Biochemist: This site, on an XRE family transcriptional regulator from Corynebacterium, mixes greasy helical side chains with charges of both signs. How can a nanobody suit them all?

The target sequence is: MTVNEKRGGDSVSYAVKVKREQMNELRRLTRKNETEMAKTIGVSRGTYRRAMEGENVSAAFIAGASLGFQVPFDSLFYTVETATKQAA

The starting nanobody is: QVQLQESGGGLVQPGGSLRLSCAASGDISSFLYMGWYRQAPGHQRELVAVKIGGSITRYTESVKGRFTISRDNARKMVYLQMNSLKPEDTAVYYCNAFRSRNRYSEDDYEFYWGQGTQVTVSS

This is the structural model for those sequences.
Amino acid sequence: MTVNEKRGGDSVSYAVKVKREQMNELRRLTRKNETEMAKTIGVSRGTYRRAMEGENVSAAFIAGASLGFQVPFDSLFYTVETATKQAA
Amino acid sequence: QVQLQESGGGLVQPGGSLRLSCAASGDISSFLYMGWYRQAPGHQRELVAVKIGGSITRYTESVKGRFTISRDNARKMVYLQMNSLKPEDTAVYYCNAFRSRNRYSEDDYEFYWGQGTQVTVSS
């Protein structure tokens, strides 16, 4: 998911990523394989794998994980800044 | 920082019961998981029971049906009720908790361990 915000004269975008070690710990503790983790979140296995490889995640991914595991956002996700430069 | 303190261990005969308590020095409602591990002499520390978020409780196979983990957020306590105890349950039991709160980095681990409480199941 990407969230846009203005800062100064430039447009700044935000994206959400999975905390990989925290998600791996959750998988280990629940004893789920990759397919079962994806099913709990409500996404495809491919989507889950790409998130674990560092791809930005969707709002649906975030909601599915939060509801499926009943954990706070900050437990499994973090926000990164993706700067968008405007022509001068 | 949160500190964890276990209590309730002791010597008990096979078939007996004990209730372990883990007192936290701070709020526990934000933890990703809280649980109990145990370590017998000559063995690696192993998971016994864990509460993960608000929806998932997991037990190691050898304790299912005999042990129950619970949380009391108002009292900042986590419990392990241990029934039908066996000599194989003899170990040091450790309370464990994990929290991750940084909104801007994935490199934020807050692991907490208690000092351990001895459980001995012997005739």

Structural biologist: Initially, its CDR1 and CDR2 loops cover the target's Leu26, Leu29, Phe69 and Val71, while CDR3 meets the target's Lys19, Arg20, Gln22, Asp74 and Thr79. All structures and outcomes here are computed, not measured.

Biochemist: After the binder mutations Gly54→Asn and Ser55→Thr, does it bind more or less avidly?

Structural biologist: Apparently neither; predicted binding is similar, so the starting design remains the baseline. CDR2 gives up hydrogen bonds to the target backbone at Gln70 and Gly68, which suggests they are dispensable here.

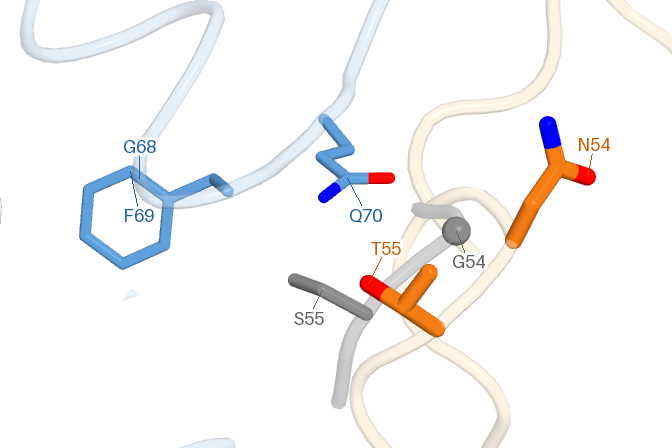
Gly54→Asn and Ser55→Thr, with old side chains gray, new ones orange, and target Gly68, Phe69 and Gln70 blue. Dashes in these pictures mark polar contacts in a single prediction; some don't hold up in repeat predictions, and the text doesn't count them.

Biochemist: Could Ser105→Asn with Asp108→Asn give a tighter hold?

Structural biologist: No, a looser hold is predicted. Binder position 105 stays marginal, but neutral Asn108 loses the salt bridge to target Lys19 and the hydrogen bond to target Gln22. The missing charge plausibly outweighs a new contact between binder Phe111 and target Glu25.

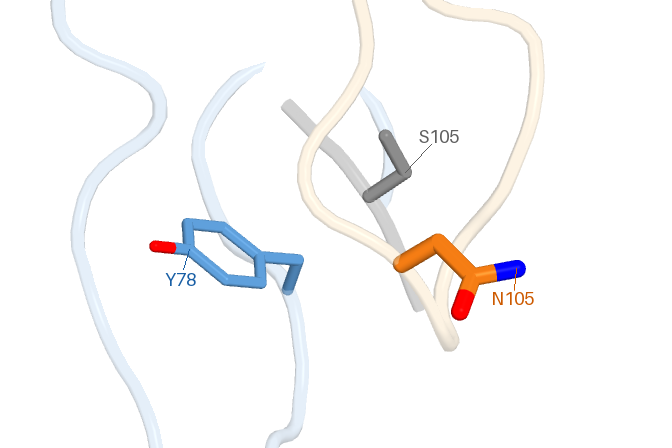
Ser105→Asn beside target Tyr78.

Biochemist: If Tyr104→Phe and Asp108→Tyr were the only differences from the baseline, would binding remain the same?

Structural biologist: No, it is expected to decrease sharply. Binder Tyr104, which rests on target Thr79, loses its hydroxyl, and a bulky ring replaces the carboxylate paired with target Lys19. The variant cannot be placed reliably, so its contacts are unknown.

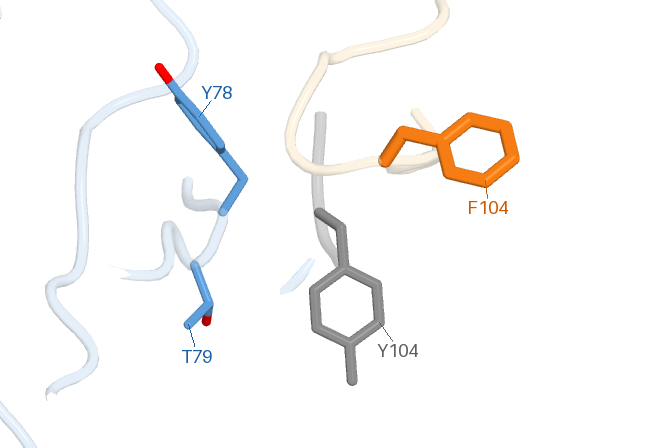
Tyr104→Phe laid onto the earlier pose, near target Tyr78 and Thr79.

Biochemist: Will the target be bound less tightly after Arg103→Lys and Tyr104→Asp?

Structural biologist: Yes, less tightly, by prediction. Binder Lys103 keeps backbone bonding to target Thr79 but, despite its charge, loses arginine's salt bridge to target Asp74. Binder Asp104 only grazes the strand where tyrosine rested. Either loss could matter.

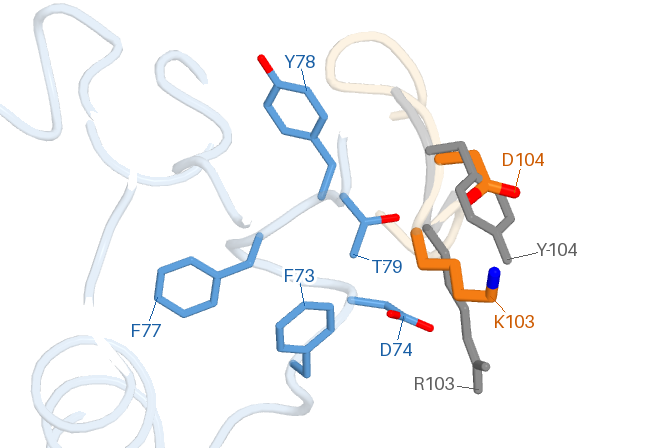
Arg103→Lys and Tyr104→Asp near target Asp74, Tyr78 and Thr79.

Biochemist: Does Gly54→Asn with Ser100→Ala compromise recognition?

Structural biologist: Yes, modelled recognition suffers. Alanine still touches target Gln22 but lacks the hydroxyl that bonded to it and to target Lys19. Binder Glu106 also loses its backbone bond to that glutamine. Since Gly54→Asn is tolerated in the first round, suspicion falls on Ser100→Ala, though it is not isolated.

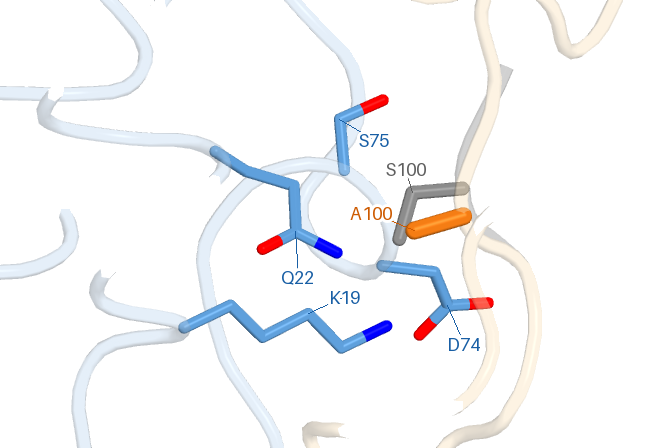
Ser100→Ala among target Lys19, Gln22, Asp74 and Ser75.

Biochemist: Would Ser55→Gly and Arg101→Phe tighten or loosen the grip?

Structural biologist: Tighten it, the prediction says, and both enter the baseline. Glycine drops the hydrogen bond to target Gly68, while binder position 101 only skims target Lys19 and Asp74 either way. Binder Phe98 gains contact with target Glu25, and binder Ile52 leaves target Leu29. These contacts do not clearly explain the gain.

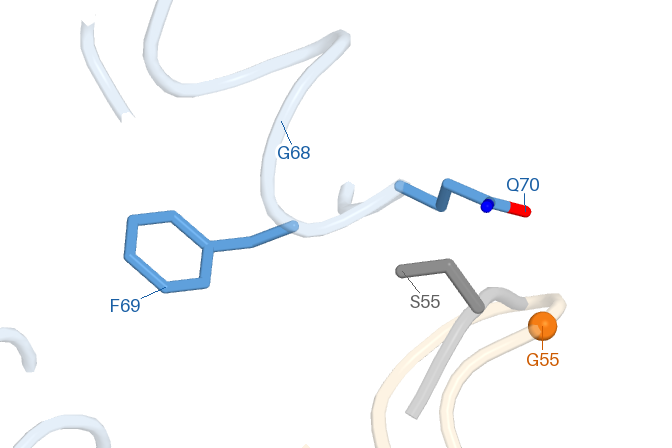
Ser55→Gly beside target Gly68, Phe69 and Gln70.

Biochemist: After Ser100→Thr and Arg103→Ser, is binding more or less avid?

Structural biologist: Less avid, it seems from the prediction. Binder Thr100 bonds to the backbone of target Asp74 instead of to target Lys19 and Gln22. Binder Ser103 keeps its backbone pairing and touches target Phe73, but loses the salt bridge. The replacement contacts apparently fail to compensate.

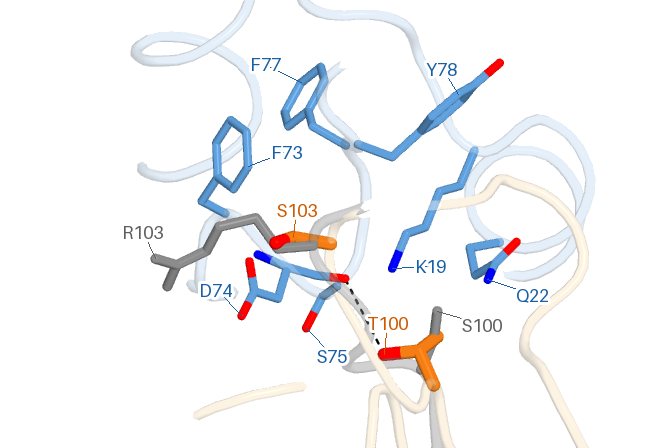
Ser100→Thr and Arg103→Ser near target Lys19, Gln22, Phe73 and Asp74.

Biochemist: Could Gly53→Arg and Tyr104→Arg strengthen the hold?

Structural biologist: No, the computed hold is far looser. In the baseline, binder Gly53 lies near target Gln70 and Val71, and binder Tyr104 leans on target Thr79. Long cationic side chains may fit poorly there, but no dependable arrangement emerges to confirm it.

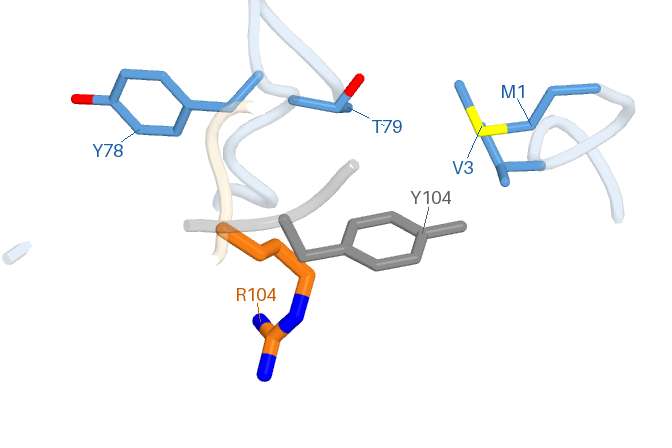
Tyr104→Arg laid onto the earlier pose, with target Met1, Val3, Tyr78 and Thr79.

Biochemist: With only Ile52→Leu and Asn102→Leu, would binding stay the same?

Structural biologist: No, it is predicted to decrease. Binder position 52 still meets target Leu26, and binder position 102 keeps its backbone bond to target Lys19, so the contacts leave the loss unexplained.

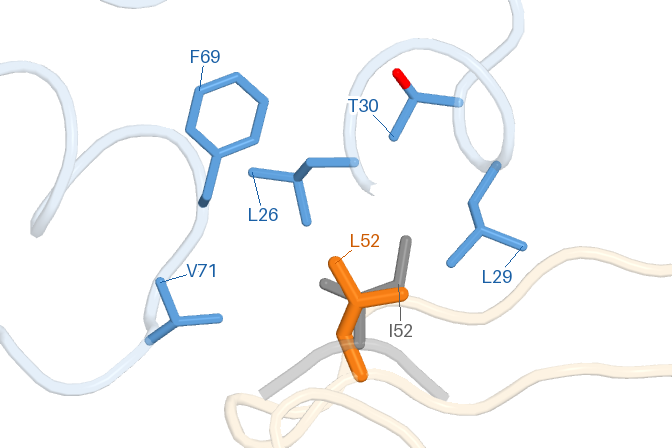
Ile52→Leu among target Leu26, Leu29, Thr30, Phe69 and Val71.

Biochemist: Will the target be held less tightly after Tyr109→His and Phe111→Asp?

Structural biologist: No, more tightly in the model, and both join the baseline. Binder His109 trades tyrosine's packing against target Glu21 and Gln22 for a hydrogen bond to that glutamate. Binder Asp111 gives up phenylalanine's contact with target Glu25, and binder Glu106 loses its backbone bond to target Gln22. Histidine may suit this acidic spot, but the credit belongs to the pair.

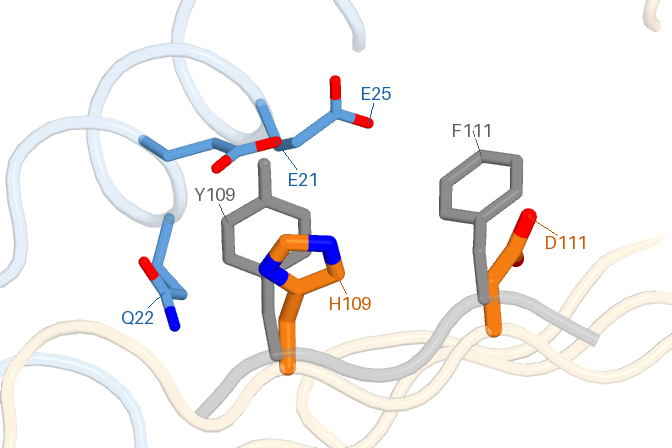
Tyr109→His and Phe111→Asp near target Glu21, Gln22 and Glu25.

Biochemist: Do Phe101→Pro and Arg103→Tyr compromise recognition?

Structural biologist: Yes, severely, according to the prediction. Binder Pro101 gains a backbone bond to target Lys19, but tyrosine loses arginine's links to target Asp74 and Thr79. Neighbouring binder residues Asn102 and Tyr104 lose contacts too, suggesting that this stretch of CDR3 no longer seats well.

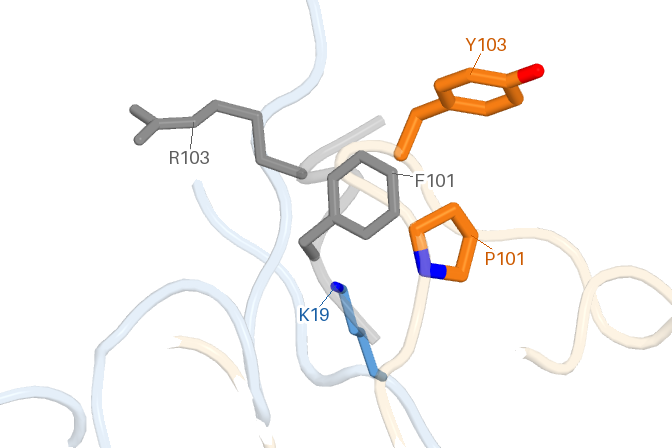
Phe101→Pro and Arg103→Tyr with target Lys19, the old binder laid onto the new pose.

Biochemist: Would Gly54→Pro with Tyr104→Asp tighten or loosen the grip?

Structural biologist: Loosen it greatly, as modelled. Proline, which has no backbone NH, touches target Gln70 without glycine's hydrogen bond. Aspartate swaps packing for a hydrogen bond at target Thr79, and binder Asp108 loses its bond to target Gln22. Asparagine at binder position 54 also drops glycine's bond and can be tolerated, so proline's rigidity may contribute, alongside the missing tyrosine.

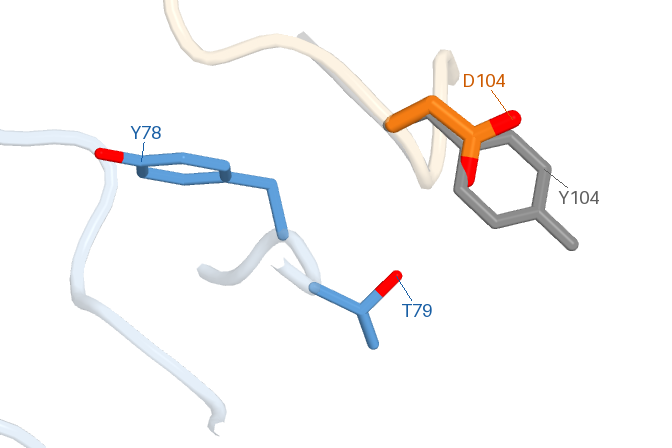
Tyr104→Asp beside target Tyr78 and Thr79.

Biochemist: After Arg58→Ser and Phe101→Arg, does the nanobody bind more or less avidly?

Structural biologist: More avidly, by prediction, making this the baseline. Serine removes a positive charge near target Arg31 and bonds to the backbone of target Leu29. Binder Leu47 and Ile52 gain packing nearby, although contacts with target Glu25 and Ser75 are lost elsewhere. Relieved repulsion is a plausible reason, since binder position 101, back to its original arginine, remains peripheral, but the mutations are not separated.

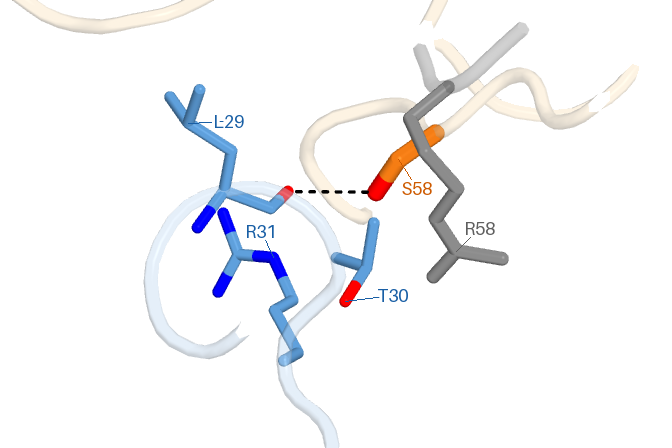
Arg58→Ser beside target Leu29, Thr30 and Arg31.

Biochemist: Could Ser58→Ala and Arg103→Ser give a tighter hold?

Structural biologist: No, a much looser one is expected. Alanine cannot make serine's hydrogen bond to target Leu29. Binder Ser103 retains backbone pairing with target Thr79 but loses target Asp74, so that pairing alone seems insufficient.

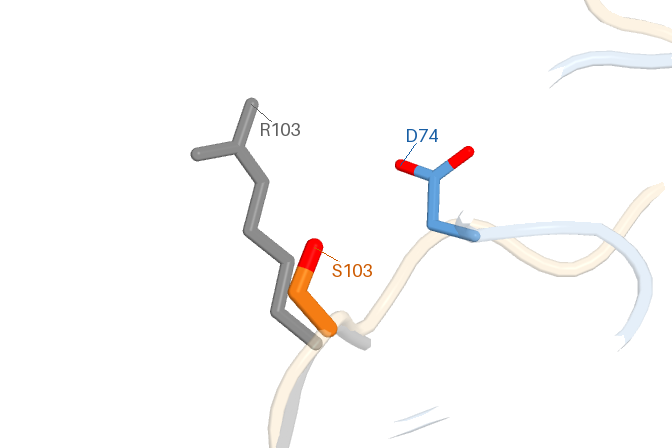
Arg103→Ser beside target Asp74.

Biochemist: If Ile56→Glu and Ser105→Asn were the only differences, would binding remain the same?

Structural biologist: Yes, roughly the same by prediction, so the baseline stands. Glutamate exchanges isoleucine's contact with target Phe69 for contact with target Thr30 and a salt bridge to target Lys32, perhaps an even trade. Binder position 105 still only brushes the target.

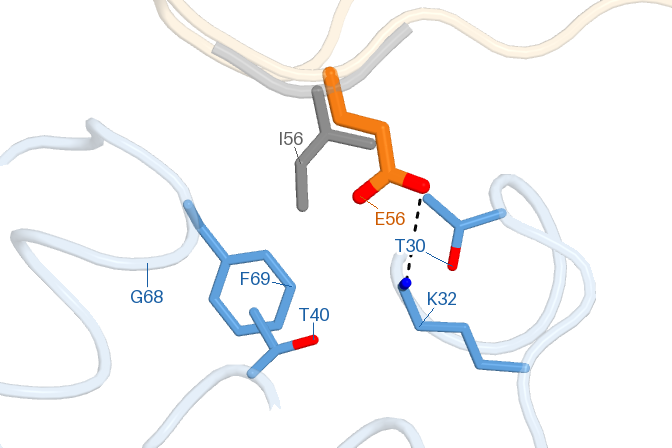
Ile56→Glu near target Thr30, Lys32 and Phe69.

Biochemist: Will the target be bound less tightly after Leu32→Ile and Ile52→Leu?

Structural biologist: Yes, far less tightly in the model. Binder Leu32 nestles among target Gln22, Leu26, Val71, Ser75 and Leu76, whereas isoleucine keeps only the serine. Binder Leu52 loses target Phe69, and binder Gly54 loses its backbone bond. These swaps preserve size and greasiness, so the branching pattern probably matters.

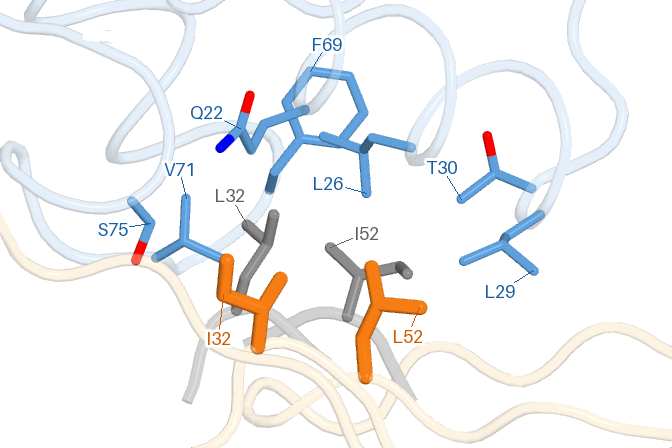
Leu32→Ile and Ile52→Leu among target Gln22, Leu26, Phe69, Val71 and Ser75.

Biochemist: Do Gly53→Lys and Gly54→Glu compromise recognition?

Structural biologist: Yes, predicted recognition falls steeply. Neither new side chain gains a firm contact, the backbone bond to target Gln70 disappears, and the binder shifts, drawing its Leu32 away from target Gln22, Leu26 and Leu76. This turn may need glycine's smallness or flexibility.

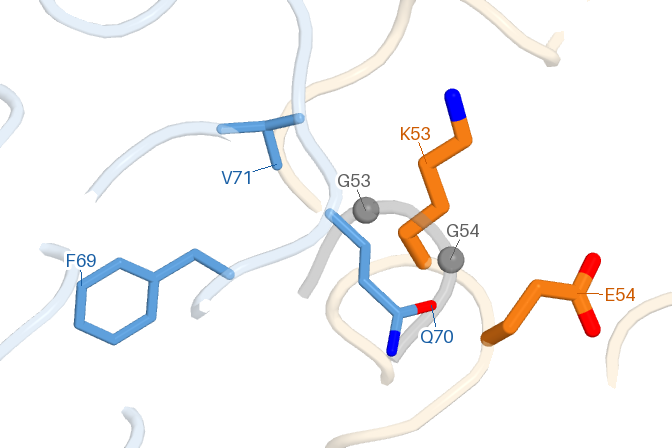
Gly53→Lys and Gly54→Glu near target Phe69, Gln70 and Val71.

Biochemist: Which design comes out best overall?

Structural biologist: The one carrying Ser55→Gly, Arg58→Ser, Tyr109→His and Phe111→Asp, which is predicted to bind far better than the start.

Its sequence is: QVQLQESGGGLVQPGGSLRLSCAASGDISSFLYMGWYRQAPGHQRELVAVKIGGGITSYTESVKGRFTISRDNARKMVYLQMNSLKPEDTAVYYCNAFRSRNRYSEDDHEDYWGQGTQVTVSS

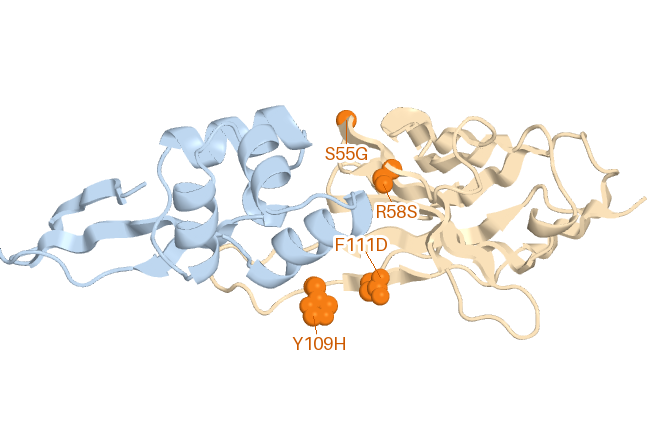
The whole final complex, with the target pale blue, the binder pale orange, and side chains that differ from the start as orange spheres.

Biochemist: So what does this target want from a binder?

Structural biologist: The predictions favor closely fitted hydrophobic side chains, binder Leu32 and Ile52, over the patch around target Leu26. In CDR3 they favor Arg103 reaching target Asp74, Ser100 bonding to target Lys19 and Gln22, and an acidic Asp108. Binder Glu106 pairs with target Arg20, though it is never varied. Every round replacing binder Tyr104 fares worse, always with another mutation present.

They also favor a small hydrogen-bonding residue at binder position 58, near target Arg31. Binder Gly55, His109 and Asp111 arrive in favorable pairs but make no firm contact in the final model, so their roles are uncertain. The changes to avoid, on these predictions, are stripping CDR3's polar anchors, treating leucine and isoleucine as interchangeable, and putting long charged residues or proline into the binder's Gly53–Gly54 turn.